The target was a DUF6911 family protein from Snodgrassella.

Target sequence: MKFSLSWIINDDGGNTHLVDLSTIGYYLKLLKNNSGSITLDRLDNEIGAISLQVLSDKNQYLLTLGEDNGSEYIVRSYFNKLAKGEMIDILGDNWDARHLTHNYDIVINAFKSFYITGDVSRDLLS

Starting minibinder sequence: MFKKVRFRELRFRKTERKIRFIVILRKKSPDGTPEIFRFKVVSDDDDPENLLKEIIEAAKEALKSQGETDPDEWTLIITALLYVER

Predicted structure:
């Protein structure tokens, strides 16, 4: 599998095609408790899960996974149906709070799973 | 044109939804202080070359509106947002 990692953290950003778990972990640690985004793109696949993104703001994380099923591009996301459905501003856009998590370990596990297997569990991102 | 353009690769098919981008213009002032403009671009085009052109033109207009005349001093940082429909 081949990947590209892109990041914006506190209004500075970059990208790299030299991607391993250590590099992913480094930028996820920089993102923790900061504002920004990290996107991990799979470059060698046109069908299935192809892009994992986390947005971080106000100590909350929005995880999304872009997937091409052969007919359309769909976005899978974290969703906590037990949380309140209030709107929260994340990086200048309003998002349903049920799509947000405070749990950094969920973010790490999603990125690790996508890098290792090329997908994320539907129990985590539906 | 810009000192550096950082653009994440787009790997999705066009939908009826618009694509949203976070765009950051960054320059280091002579005293070392960063100058930053942040804005959003929304497009319904799915061609990466057309999208990049749209974003570059929006960035030039943003600099012009701030009285900045030299894009070569600026780094352009772009990321697409994956959108969750509500």
């Amino acid at each position: 599998m081949k990947f590209s990692l892109s990041w914006i953290i506190n209004d500075d950003g970059g990208n790299t095609h030299l991607v391993d778990l250590s590099t992913i972990g480094y930028y996820l640690k920089l993102l923790k408790n900061n504002s920004g985004s990290i996107t991990l793109d799979r470059l060698d696949n046109e069908i299935g899960a192809i892009s994992l993104q986390v947005l971080s703001d106000k100590n909350q994380y929005l995880l999304t996974l872009g997937e091409d099923n052969g007919s359309e591009y769909i976005v899978r996301s974290y969703f906590n149906k037990l949380a309140k459905g209030e709107m929260i501003d994340i990086l200048g856009d309003n998002w349903d709070a049920r799509h947000l998590t405070h749990n950094y370990d969920i973010v790490i596990n999603a990125f690790k799973s996508f890098y290792i297997t090329g997908d994320v569990s539907r129990d985590l991102l539906s | 044109m810009f000192k550096k353009v950082r653009f994440r690769e787009l790997r999705f098919r066009k939908t009826e939804r618009k694509i949203r981008f976070i765009v950051i213009l960054r320059k280091k002032s002579p005293d070392g202080t960063p100058e930053i403009f942040r804005f959003k671009v929304v497009s319904d085009d799915d061609d990466p070359e057309n999208l990049l052109k749209e974003i570059i033109e929006a960035a030039k207009e943003a600099l012009k509106s701030q009285g900045e005349t030299d894009p070569d001093e600026w780094t352009l940082i772009i990321t697409a947002l994956l959108y969750v429909e509500r």

Every structure and binding outcome described here was predicted by computation, not measured.

## Mutant 1

Arg20Glu and Arg38Gln replaced binder arginines that formed salt bridges with target Asp93 and Asp11, respectively. The predicted result was poorer binding than the starting design, which remained the template. No reliable pose emerged, plausibly because both bridges were removed and Glu20 would repel Asp93.

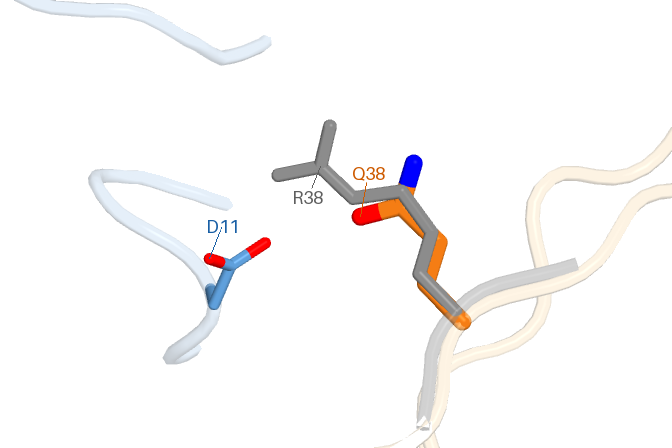
Arg38Gln overlaid on the earlier pose near target Asp11, with the old side chain gray, the new one orange and the target blue. Throughout, dashed lines are the polar contacts of just the one model drawn; a bond that most other predictions lack is treated as absent in the text.

## Mutant 2

Leu81Asn and Val84Tyr altered loop residues resting on target Leu55 and Trp95, respectively. This mutant was predicted to be a worse binder than the template. Its placement was uncertain; polar asparagine and bulky tyrosine may have fitted these hydrophobic contacts poorly.

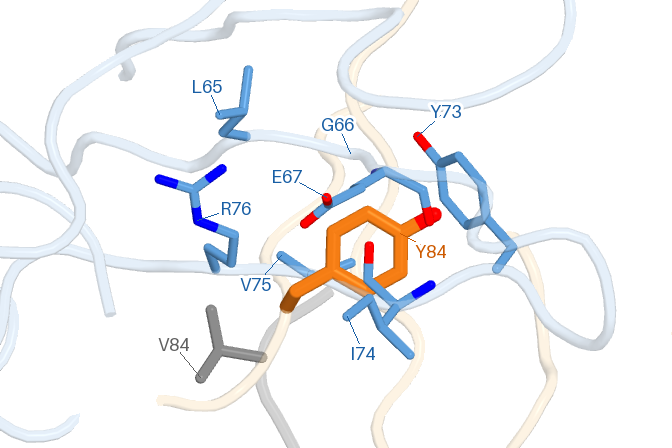
Val84Tyr overlaid on the earlier pose near target Gly66, Tyr73 and Val75.

## Mutant 3

Glu9Asn changed a residue grazing target His17 and Asp41, while Leu81Thr changed the partner of target Leu55. The modelled grip was looser than before, with no dependable pose. A second polar replacement at position 81 suggested a need for hydrophobic character, although neither was tested alone.

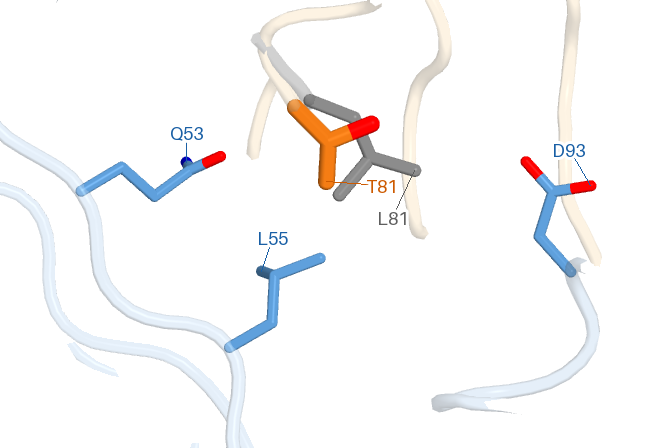
Leu81Thr with target Gln53, Leu55 and Asp93.

## Mutant 4

Leu10Gln, Ile22Arg and Lys40Leu were combined. Leu10 had no stable partner, Ile22 lay against target Leu91, and Lys40 paired with target Asp93. Together the edits disfavored predicted binding and left the pose unresolved. Losing the lysine's charge was one possible cause.

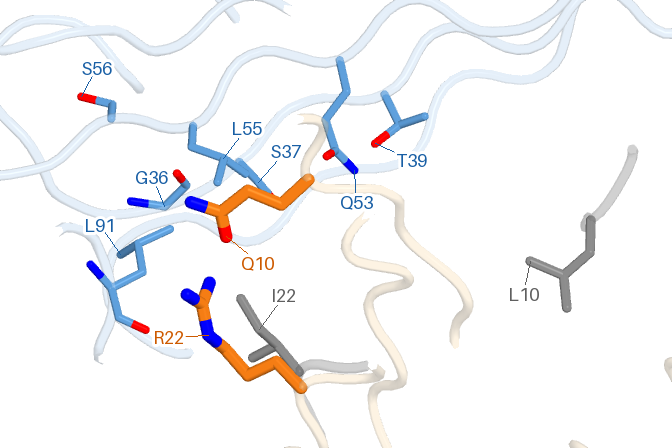
Leu10Gln and Ile22Arg overlaid on the earlier pose, with target Ser37, Thr39 and Leu91.

## Mutant 5

Arg8Phe removed contacts with target Thr39 and Ser51 and a salt bridge to Asp41; Val84Pro replaced the residue on target Trp95. The mutant was predicted to perform better and became the template. Phe8 lay on target Ser6, Pro84 touched Thr64, Ser77, Trp95 and His99, and binder Leu82 gained a backbone hydrogen bond to Thr64. Proline may have stiffened the loop in a complementary shape, though either edit could have contributed.

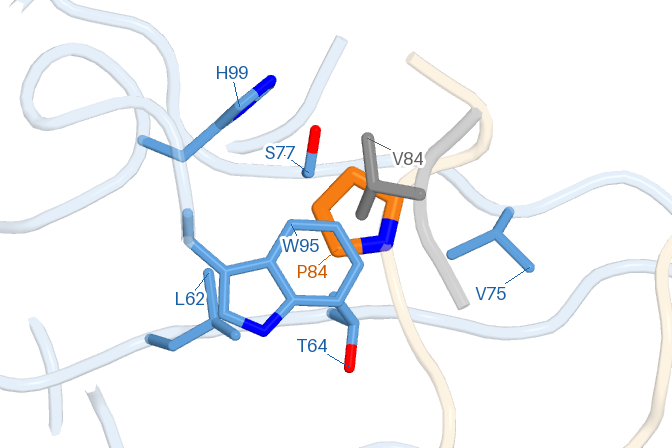
Val84Pro with target Thr64, Ser77, Trp95 and His99.

## Mutant 6

Ile36Gln altered a contact with target Asp11. Leu82Val shortened a residue that packed against target Ser51, Gln53 and Thr64 and made backbone hydrogen bonds to the last two. The computed result was much poorer binding, without a credible pose. Valine may have been too short to fill the leucine's site.

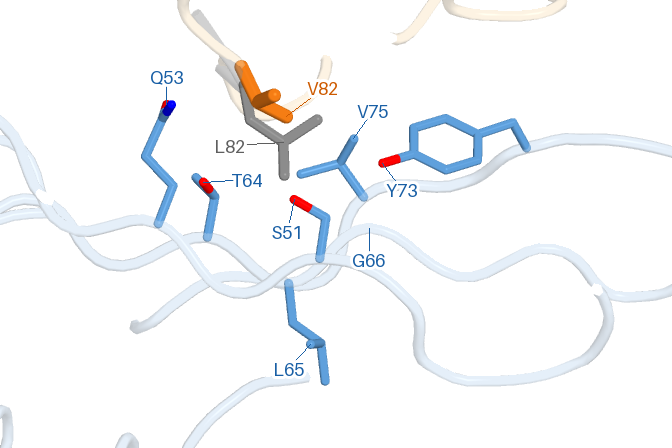
Leu82Val with target Ser51, Gln53 and Thr64.

## Mutant 7

Glu9Trp and Arg13Met changed residues that only brushed the target, at Leu43 and around Ser71 respectively, while Arg26Glu reversed a charge paired with target Asp12. The mutant was predicted to be a far worse binder and could not be placed reliably. Repulsion between Glu26 and Asp12 was a likely contributor.

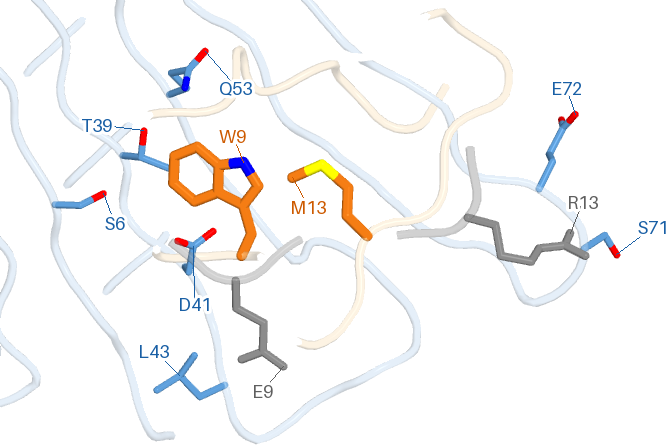
Glu9Trp and Arg13Met overlaid on the earlier pose, with target Leu43, Ser71 and Glu72.

## Mutant 8

Ile22Arg replaced a residue now barely reaching target Ile8 and Leu91, and Thr79Gln one packed against Ile8. The predicted grip tightened, and this mutant became the template. Arg22 bridged to target Asp11 and lay along Leu91, while Gln79 kept Ile8 and hydrogen-bonded to Ser37. The longer side chains apparently reached new polar partners, outweighing lost contacts with target Leu55 and His99.

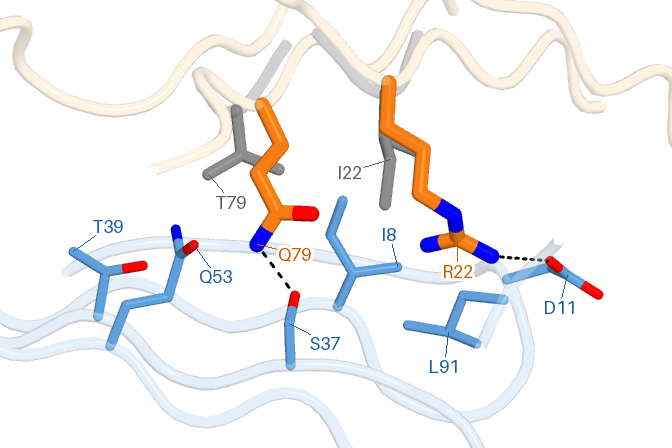
Thr79Gln and Ile22Arg with target Ile8, Asp11, Ser37 and Leu91.

## Mutant 9

Phe8Tyr added a hydroxyl to the ring lying on target Ser6, Trp7 and Ile8; Arg17Gln changed a residue with no lasting contact. The pair disfavored computed binding. Tyr8 hydrogen-bonded to the backbone of target Gly14, but binder Ile77 lost Asp12 and Pro84 traded Val75 for His99. These shifts did not clearly explain the decline.

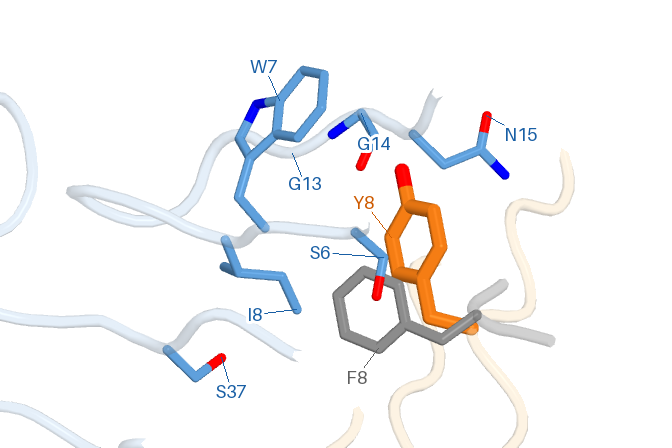
Phe8Tyr with target Ser6, Ile8, Gly14 and Asn15.

## Mutant 10

Phe8Trp enlarged the same ring, Arg26Glu altered the contact with target Asp12, and Lys40Arg replaced a lysine bonded to target Asp93 and the Leu91 backbone. The mutant was predicted to perform far worse than the template. No convincing pose was found, and both crowding at position 8 and repulsion from Asp12 were possible.

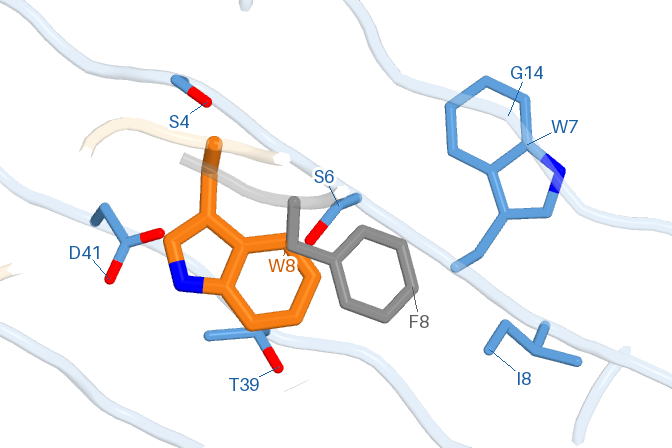
Phe8Trp with target Ser6, Trp7 and Ile8.

## Mutant 11

Phe8Asn removed the ring from target Ser6, Trp7 and Ile8, and Ala80Pro changed a residue whose backbone bonded to target Gln53. Predicted binding improved, making this the template. Asn8 hydrogen-bonded to the Trp7 backbone and Pro80 kept the Gln53 bond. Binder Arg11 and Arg13 gained salt bridges to target Glu46, and Leu81 regained Leu55. A compact polar group at 8, a more rigid backbone at 80, or both may have helped.

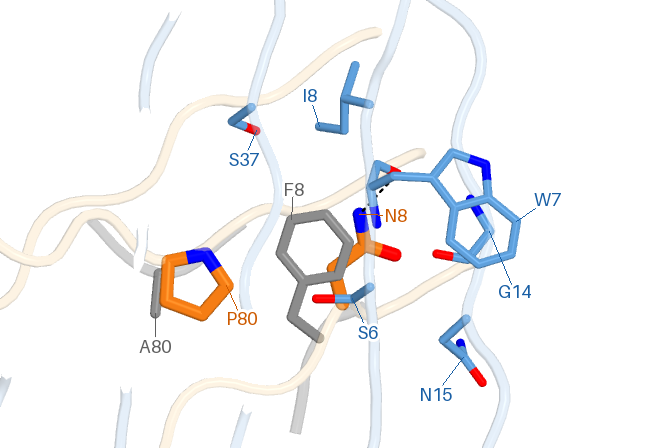
Phe8Asn and Ala80Pro, with target Ser6, Trp7 and Asn15.

## Mutant 12

Ile36Gly removed a side chain touching target Asp11. Tyr83Arg replaced a ring that contacted target Leu55, Asp93 and Trp95 and hydrogen-bonded to Asp93. The mutant was a far worse binder in the prediction, with no trustworthy pose. Besides losing packing, glycine may have destabilized its strand.

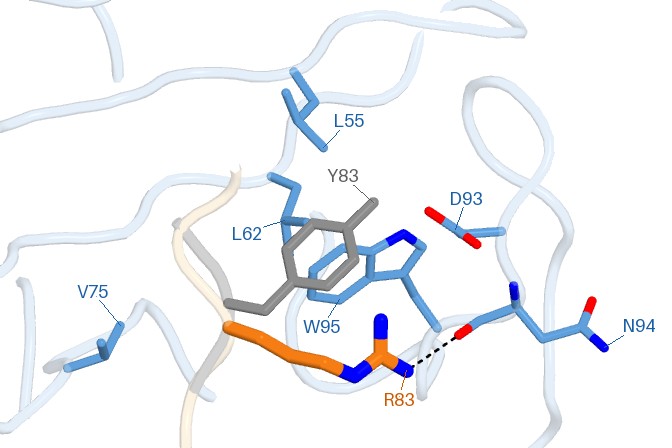
Tyr83Arg with target Leu55, Asp93 and Trp95.

## Mutant 13

Tyr83Arg was next paired with Arg6Tyr, which removed a salt bridge to target Asp12 and a hydrogen bond to the Gly13 backbone. The modelled grip was looser than the template's. Tyr6 lay over target Gly13 and Gly14, while Arg83 bonded to the Asn94 backbone and retained Trp95. These contacts perhaps failed to offset those given up at Asp12, Leu55 and Asp93.

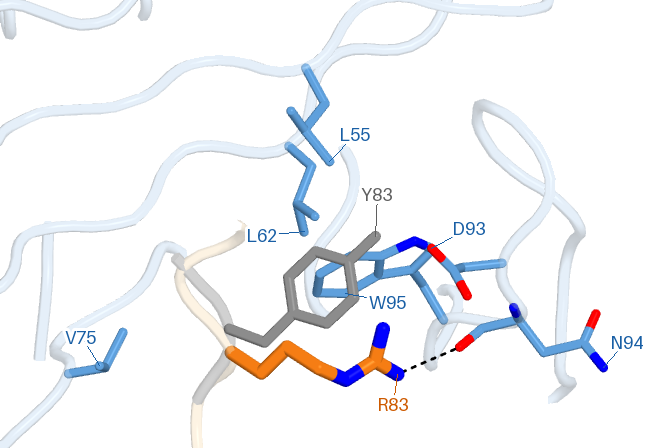
Tyr83Arg with target Leu55, Asn94 and Trp95.

## Mutant 14

Thr15Ile and Arg26Ile replaced residues packed against target Tyr73 and Asp12, respectively. The edits strongly disfavored predicted binding. Ile15 moved onto target Val75 and Ile26 scarcely reached Asp11, while binder Ile24, Ile77 and Leu81 each lost a contact. Arg26 may have been helping to hold the binder's sheet against the acidic loop.

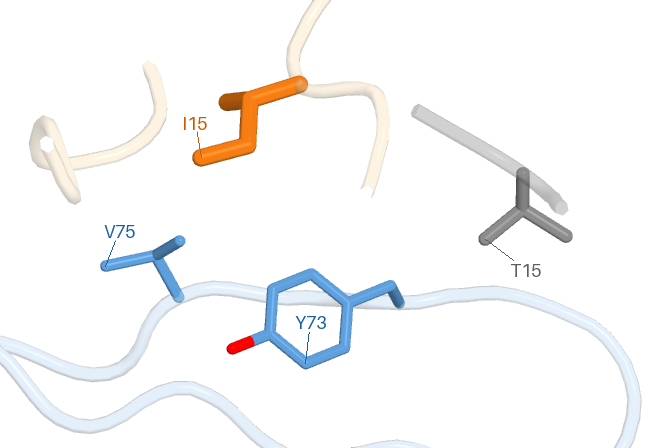
Thr15Ile with target Tyr73 and Val75, the old binder overlaid on the new pose.

## Mutant 15

Arg6Tyr and Tyr83Arg, at the target's Asp12 loop and Trp95 patch, were joined by Leu81Ile, at the contact with target Leu55. This mutant was predicted to outperform the template and replaced it. Ile81 and Arg83 both packed against Trp95, Tyr6 covered Gly14, and binder Asn8 gained a hydrogen bond to target Asn15. Only Leu81Ile distinguished it from mutant 13, so isoleucine made the difference in this background, perhaps by restoring hydrophobic packing that Tyr83 had supplied.

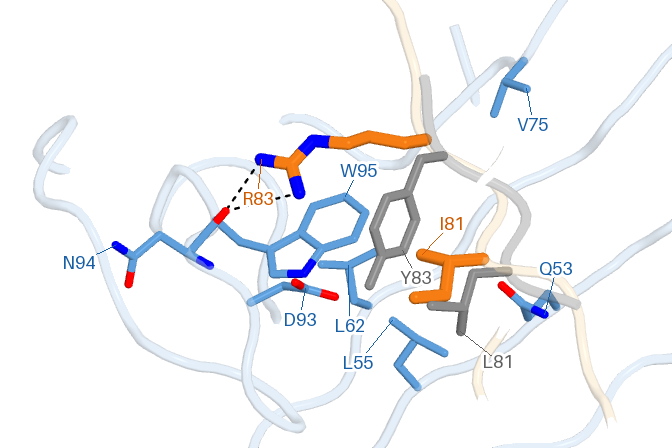
Tyr83Arg and Leu81Ile with target Leu55, Asn94 and Trp95.

## Mutant 16

Leu10Gln and Pro34Ile changed residues without persistent contacts. Arg11Leu replaced one that hydrogen-bonded to the backbone of target Arg42, Leu43 and Asn45 and packed against Leu43 and Ile50. Predicted binding was much poorer. Gln10 touched target Ser51, but neither Leu11 nor Ile34 engaged the target. The loss probably reflected leucine's inability to reproduce the arginine's hydrogen bonds.

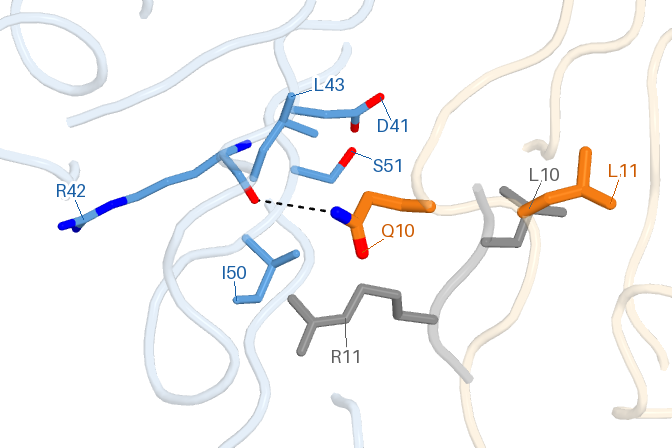
Arg11Leu and Leu10Gln with target Arg42, Leu43 and Ile50, the old binder overlaid on the new pose.

## Mutant 17

Ile24Leu altered packing against target Ile8 and Asp11, and Lys40Arg revisited the link to target Leu91 and Asp93. The mutant was predicted to be a far worse binder. Leu24 shifted toward target Asp12 and Gly13, and Arg40 kept the Asp93 bridge but bonded to Gly92 instead of Leu91. Contacts in the binder's loop at 11–13 also rearranged, without clearly explaining so large a decline.

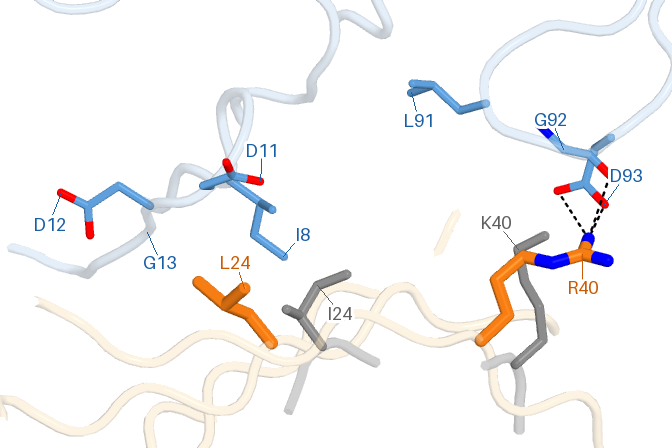
Lys40Arg and Ile24Leu with target Ile8, Asp11, Gly92 and Asp93.

## Mutant 18

Leu10Gln changed a residue that had no regular partner, and Lys40Leu removed the amine bonded to target Leu91 and Asp93. The expected grip was looser than before. Gln10 remained unengaged and Leu40 merely rested on Asp93, pointing to the lost salt bridge and hydrogen bond as the cause.

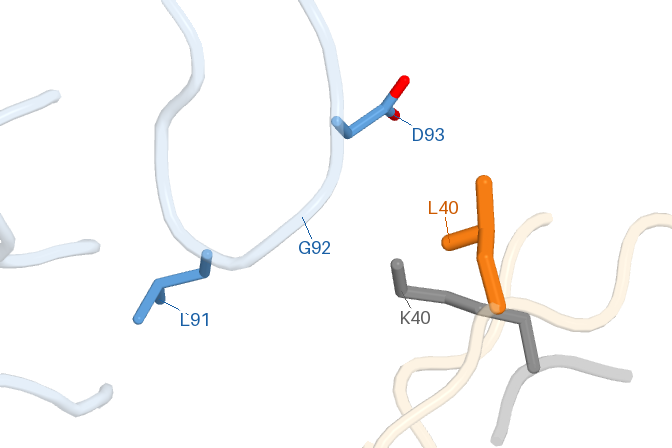
Lys40Leu with target Leu91, Gly92 and Asp93.

## The final design and the target's preferences

Mutant 15 was the best design overall, with a confidently modelled interface and far better predicted binding than the start. It carried Arg6Tyr, Arg8Asn, Ile22Arg, Thr79Gln, Ala80Pro, Leu81Ile, Tyr83Arg and Val84Pro.

Final sequence: MFKKVYFNELRFRKTERKIRFRVILRKKSPDGTPEIFRFKVVSDDDDPENLLKEIIEAAKEALKSQGETDPDEWTLIIQPILRPER

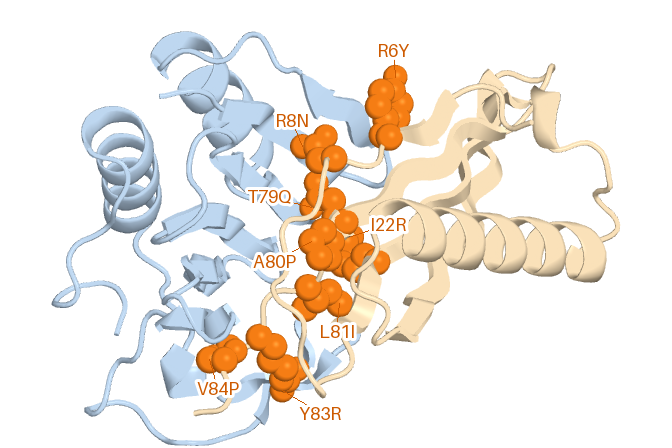
The final complex, with the target pale blue, the binder pale orange and side chains differing from the start as orange spheres.

Although most edits were tested only in combination, the predictions favored positive charges facing the target's aspartates: binder Arg26 at Asp12, Arg38 at Asp11, Arg20 and Lys40 at Asp93, and Arg13 at Asp68. Arg11 anchored the target backbone around Leu43, while Asn8, Arg22 and Gln79 supplied hydrogen bonds around target Ser6 and Ser37. Binder Ile24, Ile36 and Ile77 provided packing along the target's Ile8–Gly13 stretch.

Near the binder's C-terminus, the predictions favored prolines at 80 and 84, leucine at 82 against target Gln53, and isoleucine at 81 against target Trp95. Tyr6 and Arg83 were favorable only alongside Ile81. Changes to avoid, on this evidence, were acidic residues at 20 or 26, replacement of Arg11, Arg26, Ile36 or Lys40, rings larger than phenylalanine at 8, polar residues at 81, and a shorter side chain at 82.